# Designing a minibinder against an archaemetzincin metalloprotease

The target is an archaemetzincin family Zn-dependent metalloprotease from Candidatus Borrarchaeum sp.

Target sequence: MINLHCKLLIITFDEIDILQKIKRRVKEYLGCDSVDNKTSSYPKARMRFIQLNASDFLPTLVSLKNGYDFVLGIVKADLYLPHLNFVLGVAHPQESVCIISLARLRSSDRQQYIGRAVKEAIHELGHLFGLDHCNDPKCVMRFSNTVTETDFKDDKYCEKCLQLLQK

Starting binder: QEDISEEEYERLKAIIKRVAREAFKERGVELDESEEEDDYDVYASGNSGPMTEEDLLFHVNLAHDEGDERDKQMLEELKEYLKQ

Folding the sequences together gives this model.
Amino acid sequence: MINLHCKLLIITFDEIDILQKIKRRVKEYLGCDSVDNKTSSYPKARMRFIQLNASDFLPTLVSLKNGYDFVLGIVKADLYLPHLNFVLGVAHPQESVCIISLARLRSSDRQQYIGRAVKEAIHELGHLFGLDHCNDPKCVMRFSNTVTETDFKDDKYCEKCLQLLQK
Amino acid sequence: QEDISEEEYERLKAIIKRVAREAFKERGVELDESEEEDDYDVYASGNSGPMTEEDLLFHVNLAHDEGDERDKQMLEELKEYLKQ
């Protein structure tokens, strides 16, 4: 249980049927004072194959941040960065915004789908809180190269990462 | 499932790209044709490996998500069409 006492804004770029589950689990785990959600249209974005460039979403998230401490974007489109085949998420700590893509997290098992999304959200938000990737394979801050690695890790920061959050 | 020939793979990619582009445009998403640049110093969680057959099948399903259709039937029809 963490008590960050922060104001989090979730921006959805699509209709996200699991949004309220993500919102509740993130708020409960992080101890946010508030978690609000708003919708946005897609920004003008570069396309590679069928993917959209993840960094093209960041300016929109920054522009919508207003008085919130952190912004989490959620999109259904598959995302890329030039040197990666795909990204599950991207964090920009300097502006306190991050985005996750649900494209690769889908599952016919709804609880698995929700769990994957929550893990990725908590991972990217962890970067905004100042955490780097963790070497503990069960820590949510573990770098995940595949969805299988995401399934293996917990939806929580390990003890070392929690200590770093306290400084 | 049999390996897809290089020619069939490229053809399937072209079909998926066209369908995805049309789906984005139908939704009003403006696509940026500018050159690629690294715009930000960011953390990324992602994959640097090559595209696999699973990635290709994933893209077929994703291209139809905006139309609320993403089932096996569409995928099987594309596979059969490309095997001709």

All structures and binding effects described here are computed rather than measured, and may be mistaken.

## The long binder loop and the helix before it

The first design makes the binder substitutions Leu31Arg, Tyr43Leu and Pro50Phe. Leu31 rests on target Met47, Pro50 grazes target Asn85, and Tyr43 lies against target Pro93 and His127 while hydrogen-bonding to Asp132. Predicted affinity decreases sharply, and no reliable complex emerges. Losing the tyrosine's ring and hydroxyl is one plausible cause.

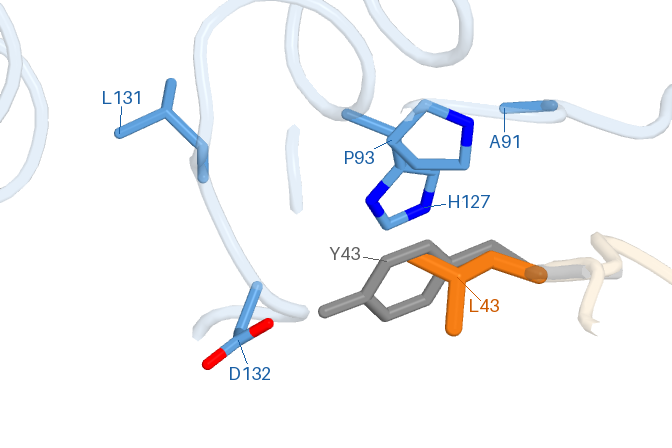
Tyr43Leu beside target Pro93, His127 and Asp132, with the old side chain gray, the new one orange and target residues blue. Each close-up shows one of several predicted models, with close polar atoms joined by dashes; the text counts only contacts that most of the models share.

Leu31Thr comes with Asp39Lys, which replaces a salt bridge to target Arg46 and a hydrogen bond to Ser55. Predicted affinity is essentially unchanged. Thr31 still meets target Met47, while Lys39 finds no lasting partner, suggesting that the aspartate is dispensable.

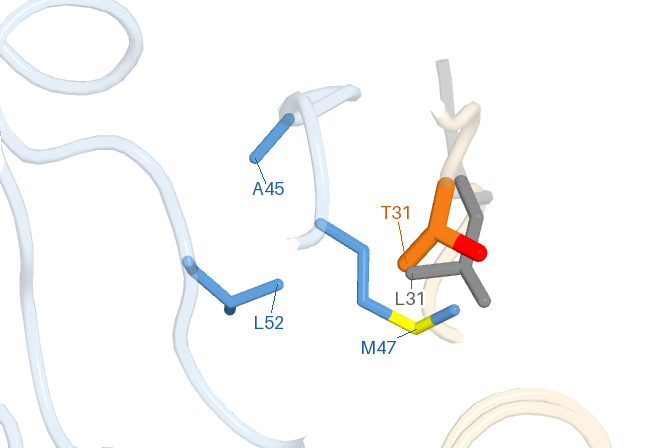
Leu31Thr near target Ala45, Met47 and Leu52.

Next are Arg27Tyr, Asn47Leu and Ser48Asn. Arg27 forms a salt bridge with target Asp14, Asn47 pairs its backbone with target Asn85 and Phe86, and Ser48 skims that same loop. This is a poorer predicted binder. Its placement is too uncertain to show which substitution is responsible.

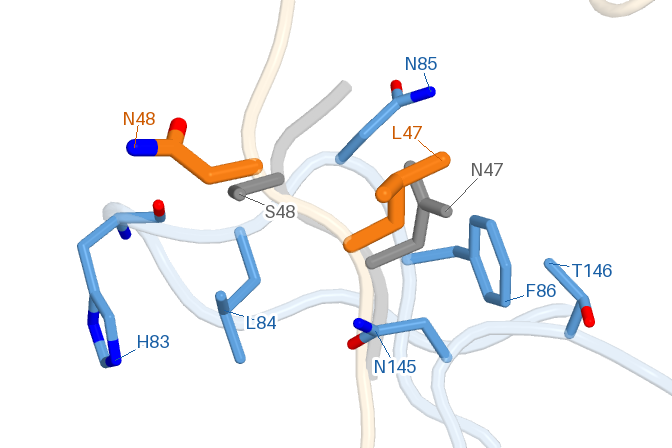
Asn47Leu and Ser48Asn near target Asn85, Phe86 and Asn145.

Glu30Arg and Asp39Asn replace the acids paired with target Lys44 and Arg46. Affinity is expected to stay about level. Arg30 keeps the backbone hydrogen bond to target Ala45, and binder Asp38 takes over the Arg46 salt bridge, which may compensate.

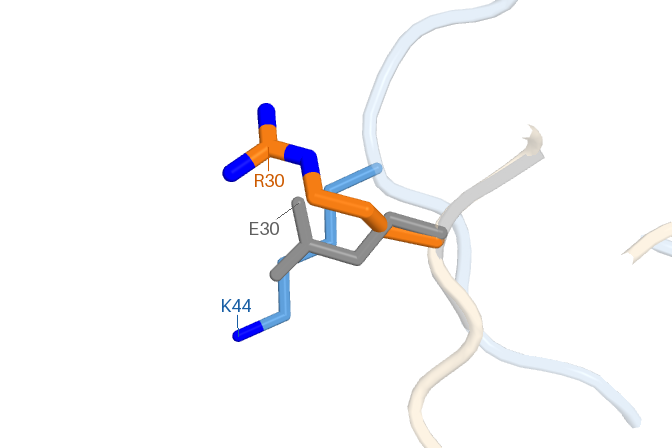
Glu30Arg beside target Lys44.

Another design combines Phe24Tyr, Arg27Lys and Arg70Tyr. Phe24 nestles against target Met47, Leu52 and Ala77, Arg27 meets target Asp14 and Tyr42, and Arg70 has no stable contact. Predicted affinity hardly moves. Both interface substitutions are conservative and keep their partners, and Tyr24's added hydrogen bond to the target Ile50 backbone brings no evident benefit.

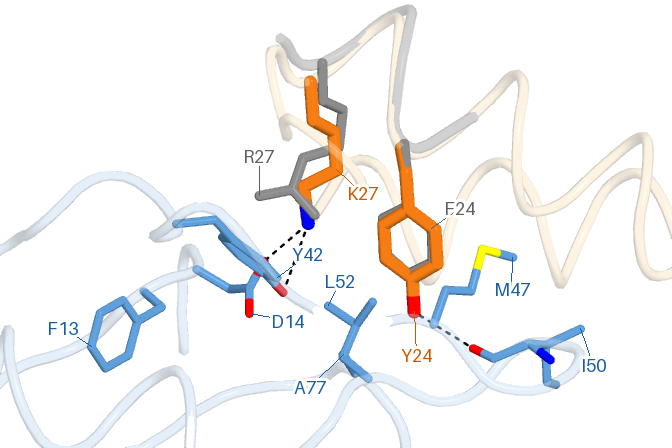
Phe24Tyr and Arg27Lys among target Asp14, Tyr42, Met47 and Ile50.

Arg21Leu, Val42His and Ser45Phe follow. Arg21 touches target Met47, Val42 lies along target Val90 to His92, and Ser45 makes backbone hydrogen bonds with target Leu88 and Gly89. The design is expected to be a weaker binder and cannot be placed reliably. Bulkier residues may crowd this target strand. The starting binder remains the parent sequence.

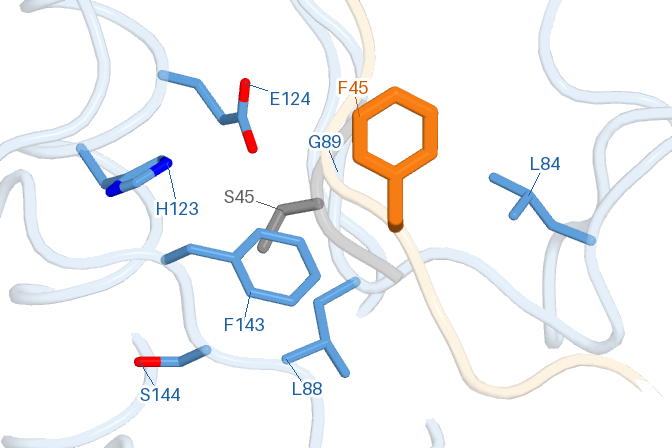
Ser45Phe near target Leu88, Gly89, His123 and Glu124.

## Around target Phe49 and Asn85

Lys13Leu alters a helix residue touching target Phe49, and Asn47Pro alters the backbone partner of target Asn85 and Phe86. Predicted affinity increases, and this becomes the parent sequence. Leu13 offers Phe49 a nonpolar surface, while Pro47 keeps the Asn85 bond and rests on Phe86. Proline lacks a backbone NH to donate, but may repay that by stiffening the loop. Either substitution could drive the gain.

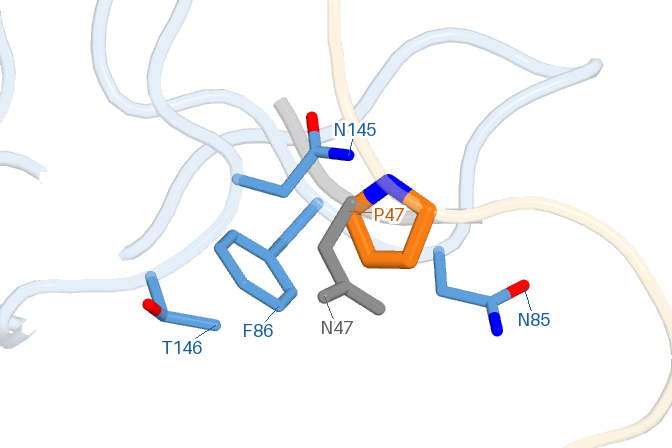
Asn47Pro beside target Asn85, Phe86 and Asn145.

Arg11Glu changes a residue with no persistent contact, and His59Phe changes one lying against target Phe49 and Gln51. The result is a comparable predicted binder, so neither is kept. Phe59 meets target Ile50 and Gln51, apparently trading one hydrophobic neighbor for another.

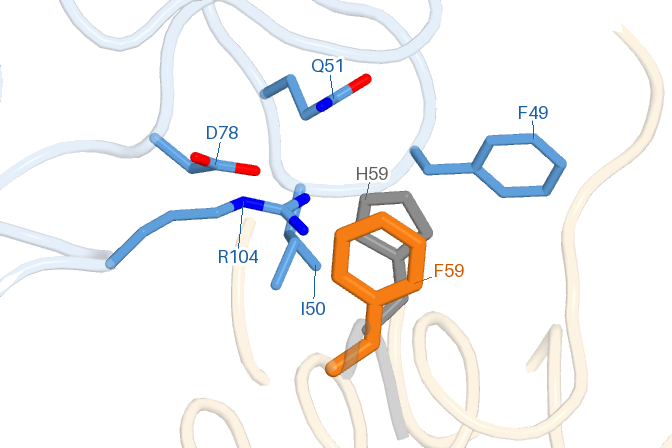
His59Phe near target Phe49, Ile50 and Gln51.

Leu13Glu, Arg27Ile and His59Leu come together. Leu13 and His59 both touch target Phe49, while Arg27 bonds to target Asp14 and Tyr42. The combination is expected to enhance affinity and is carried forward. Ile27 gives up those bonds, Glu13 and Leu59 still touch Phe49, and binder Tyr9 joins them. Leucine may fit this hydrophobic patch better than histidine, although its effect is not isolated.

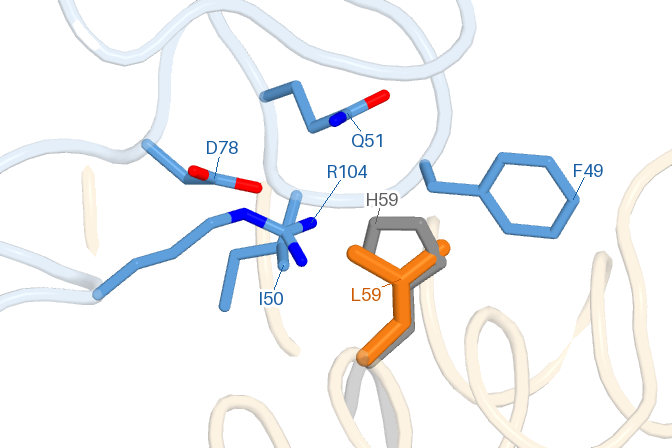
His59Leu near target Phe49, Ile50 and Gln51.

## Along target Arg46 and Met47

Asp3Gly replaces a residue without a regular partner, and Ser34Glu one that only brushes target Arg46. Predicted affinity stays about the same, and the parent sequence stands. Despite its complementary charge, Glu34 engages Arg46 just as loosely.

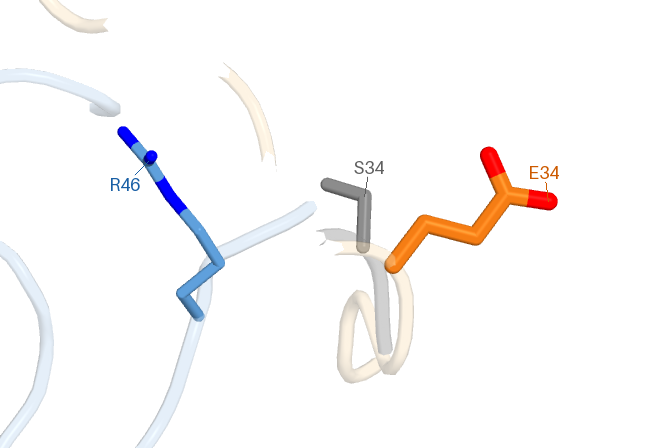
Ser34Glu beside target Arg46.

Ser34Glu appears again with Leu31Val and Asp55Ser. In the parent sequence, Leu31 contacts target Met47 and Asp55 hydrogen-bonds to target Asn85. These substitutions are expected to reduce affinity. Val31 retains its contact, but Ser55 has none. Since Glu34 seemed neutral earlier, the lost Asp55 bond is a reasonable suspect.

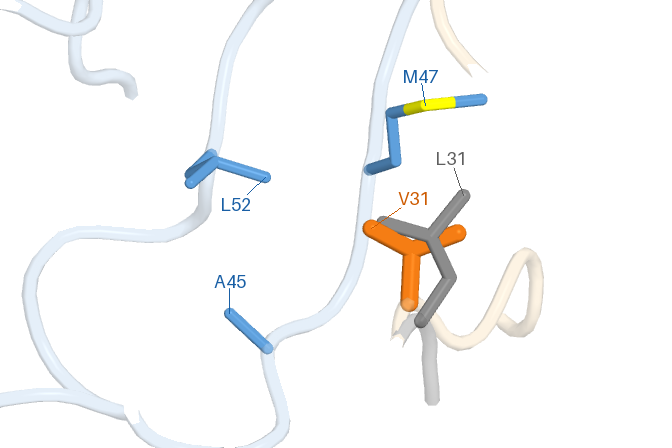
Leu31Val near target Ala45, Met47 and Leu52.

Leu31Val, at the target Met47 contact, is now paired with Thr52Ser and Glu53Lys, at positions that do not consistently reach the target. This is a better predicted binder and the new parent sequence. Ser52 and Lys53 remain unengaged, while binder Asp32 gains a backbone hydrogen bond to target Met47. Beta-branched valine may favor strand-like pairing. However, that bond also appeared with Thr31 and the previous Val31 design without a gain, so contacts do not fully explain the result.

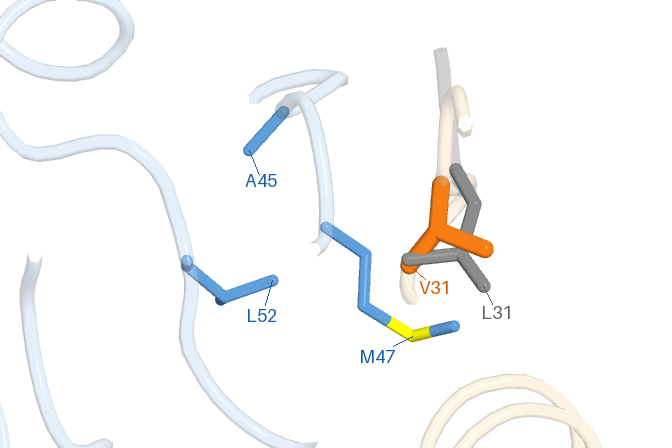
Leu31Val with target Met47 and nearby Ala45 and Leu52.

## The target's Pro82 to Phe86 loop and Ile50 patch

Asp38Gln and Asp55Arg replace acids that respectively lean on target Pro82 and lightly touch target Asn85. Predicted affinity decreases greatly. Gln38 loses its contact, and Arg55 only grazes target Asn85 and Phe86. Target Arg104, which paired with Asp55 in the starting complex, might repel the arginine. Both designs replacing Asp55 suffer, though neither changes it alone.

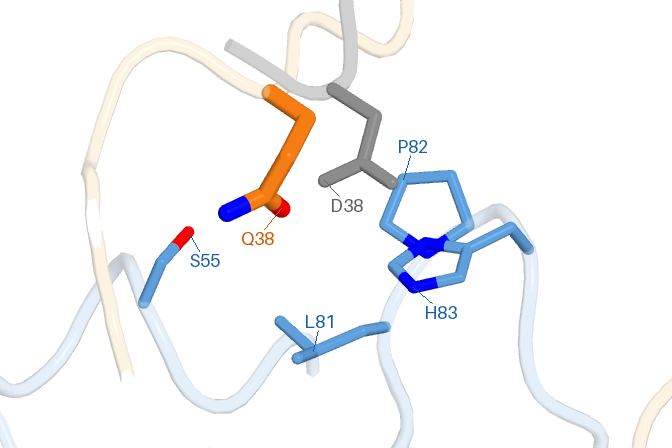
Asp38Gln near target Leu81, Pro82 and His83.

Phe24Gln, Pro47Val and Leu59Met alter three nonpolar contacts. Phe24 covers target Met47, Ile50 and Leu52, Pro47 meets target Phe86 and Asn145, and Leu59 meets target Phe49 and Gln51. The design is expected to be a much weaker binder. Met59 keeps its neighbors, but Gln24 scarcely reaches target Met47 and Val47 leaves target Phe86. Lost hydrophobic packing is the likely cost.

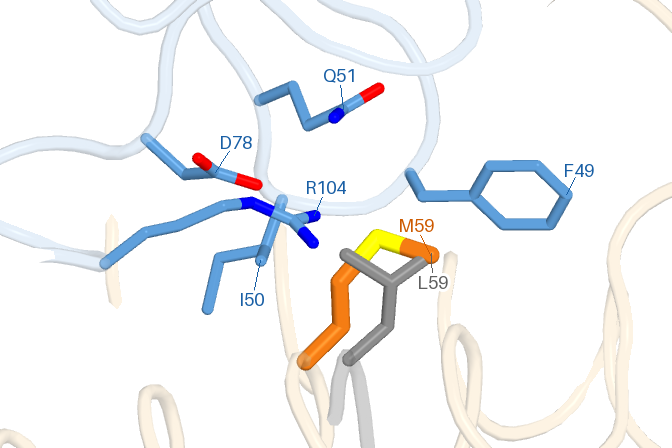
Leu59Met near target Phe49, Ile50 and Gln51.

Ala20Arg and Leu62Gln change helix residues that share target Ile50 and also touch target Met47 and Asp78, respectively. This is a far poorer predicted binder. Both new residues still reach Ile50, but binder Phe24 no longer does. A long charged chain and a polar amide probably suit this nonpolar patch badly.

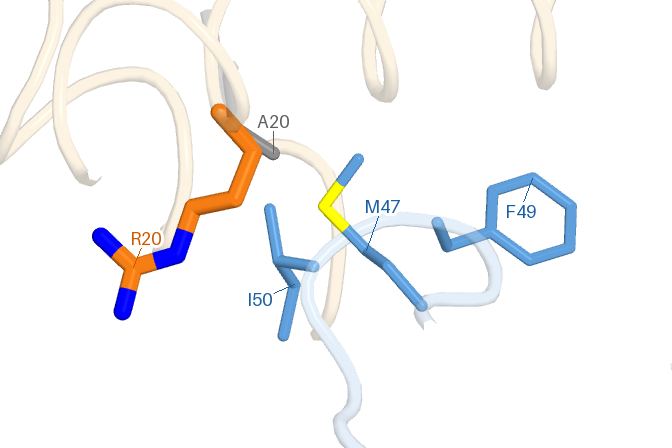
Ala20Arg against target Met47, Phe49 and Ile50.

Glu13Lys, Val31Leu and Pro47Asn restore starting residues at contacts with target Phe49, Met47 and Phe86, respectively. Predicted affinity decreases. Asn47 regains its backbone bond to target Phe86, while binder Asp32 loses its bond to target Met47. Loop shape may matter more than extra hydrogen bonding at binder position 47, though the three effects cannot be separated.

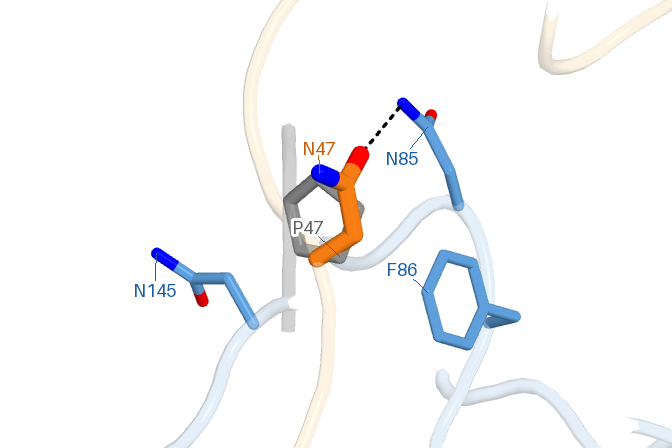
Pro47Asn beside target Asn85, Phe86 and Asn145.

## The whole interface

The best design is the one that introduced Leu31Val, Thr52Ser and Glu53Lys. Relative to the start, it also carries Lys13Glu, Arg27Ile, Asn47Pro and His59Leu, and it is expected to be a much stronger binder.

Final binder: QEDISEEEYERLEAIIKRVAREAFKEIGVEVDESEEEDDYDVYASGPSGPMSKEDLLFLVNLAHDEGDERDKQMLEELKEYLKQ

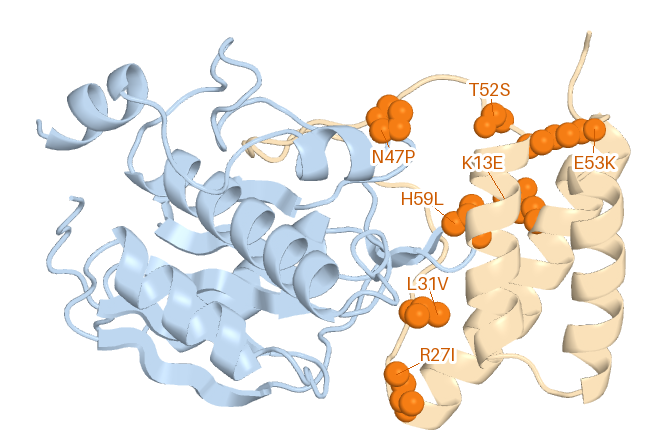
The final complex, with the target pale blue, the binder pale orange and side chains that differ from the start as orange spheres.

The predictions favor a hydrophobic helical face around target Met47, Phe49 and Ile50: small Ala20, an aromatic residue at binder position 24, and aliphatic Ile16, Leu59 and Leu62. In the binder loop, they favor Val31 beside backbone pairing with target Ala45 and Met47, Tyr43 reaching target His127 and Asp132, and Pro47 against target Phe86. Binder Asp55 and possibly Asp38 appear worth keeping, whereas the salt bridges from binder positions 27, 30 and 39 seem expendable.

They disfavor large polar replacements for binder Ala20 and Leu62, loss of the ring at 24 or 43, and added bulk at 42 and 45. Because every design changes several residues, each of these preferences is an inference.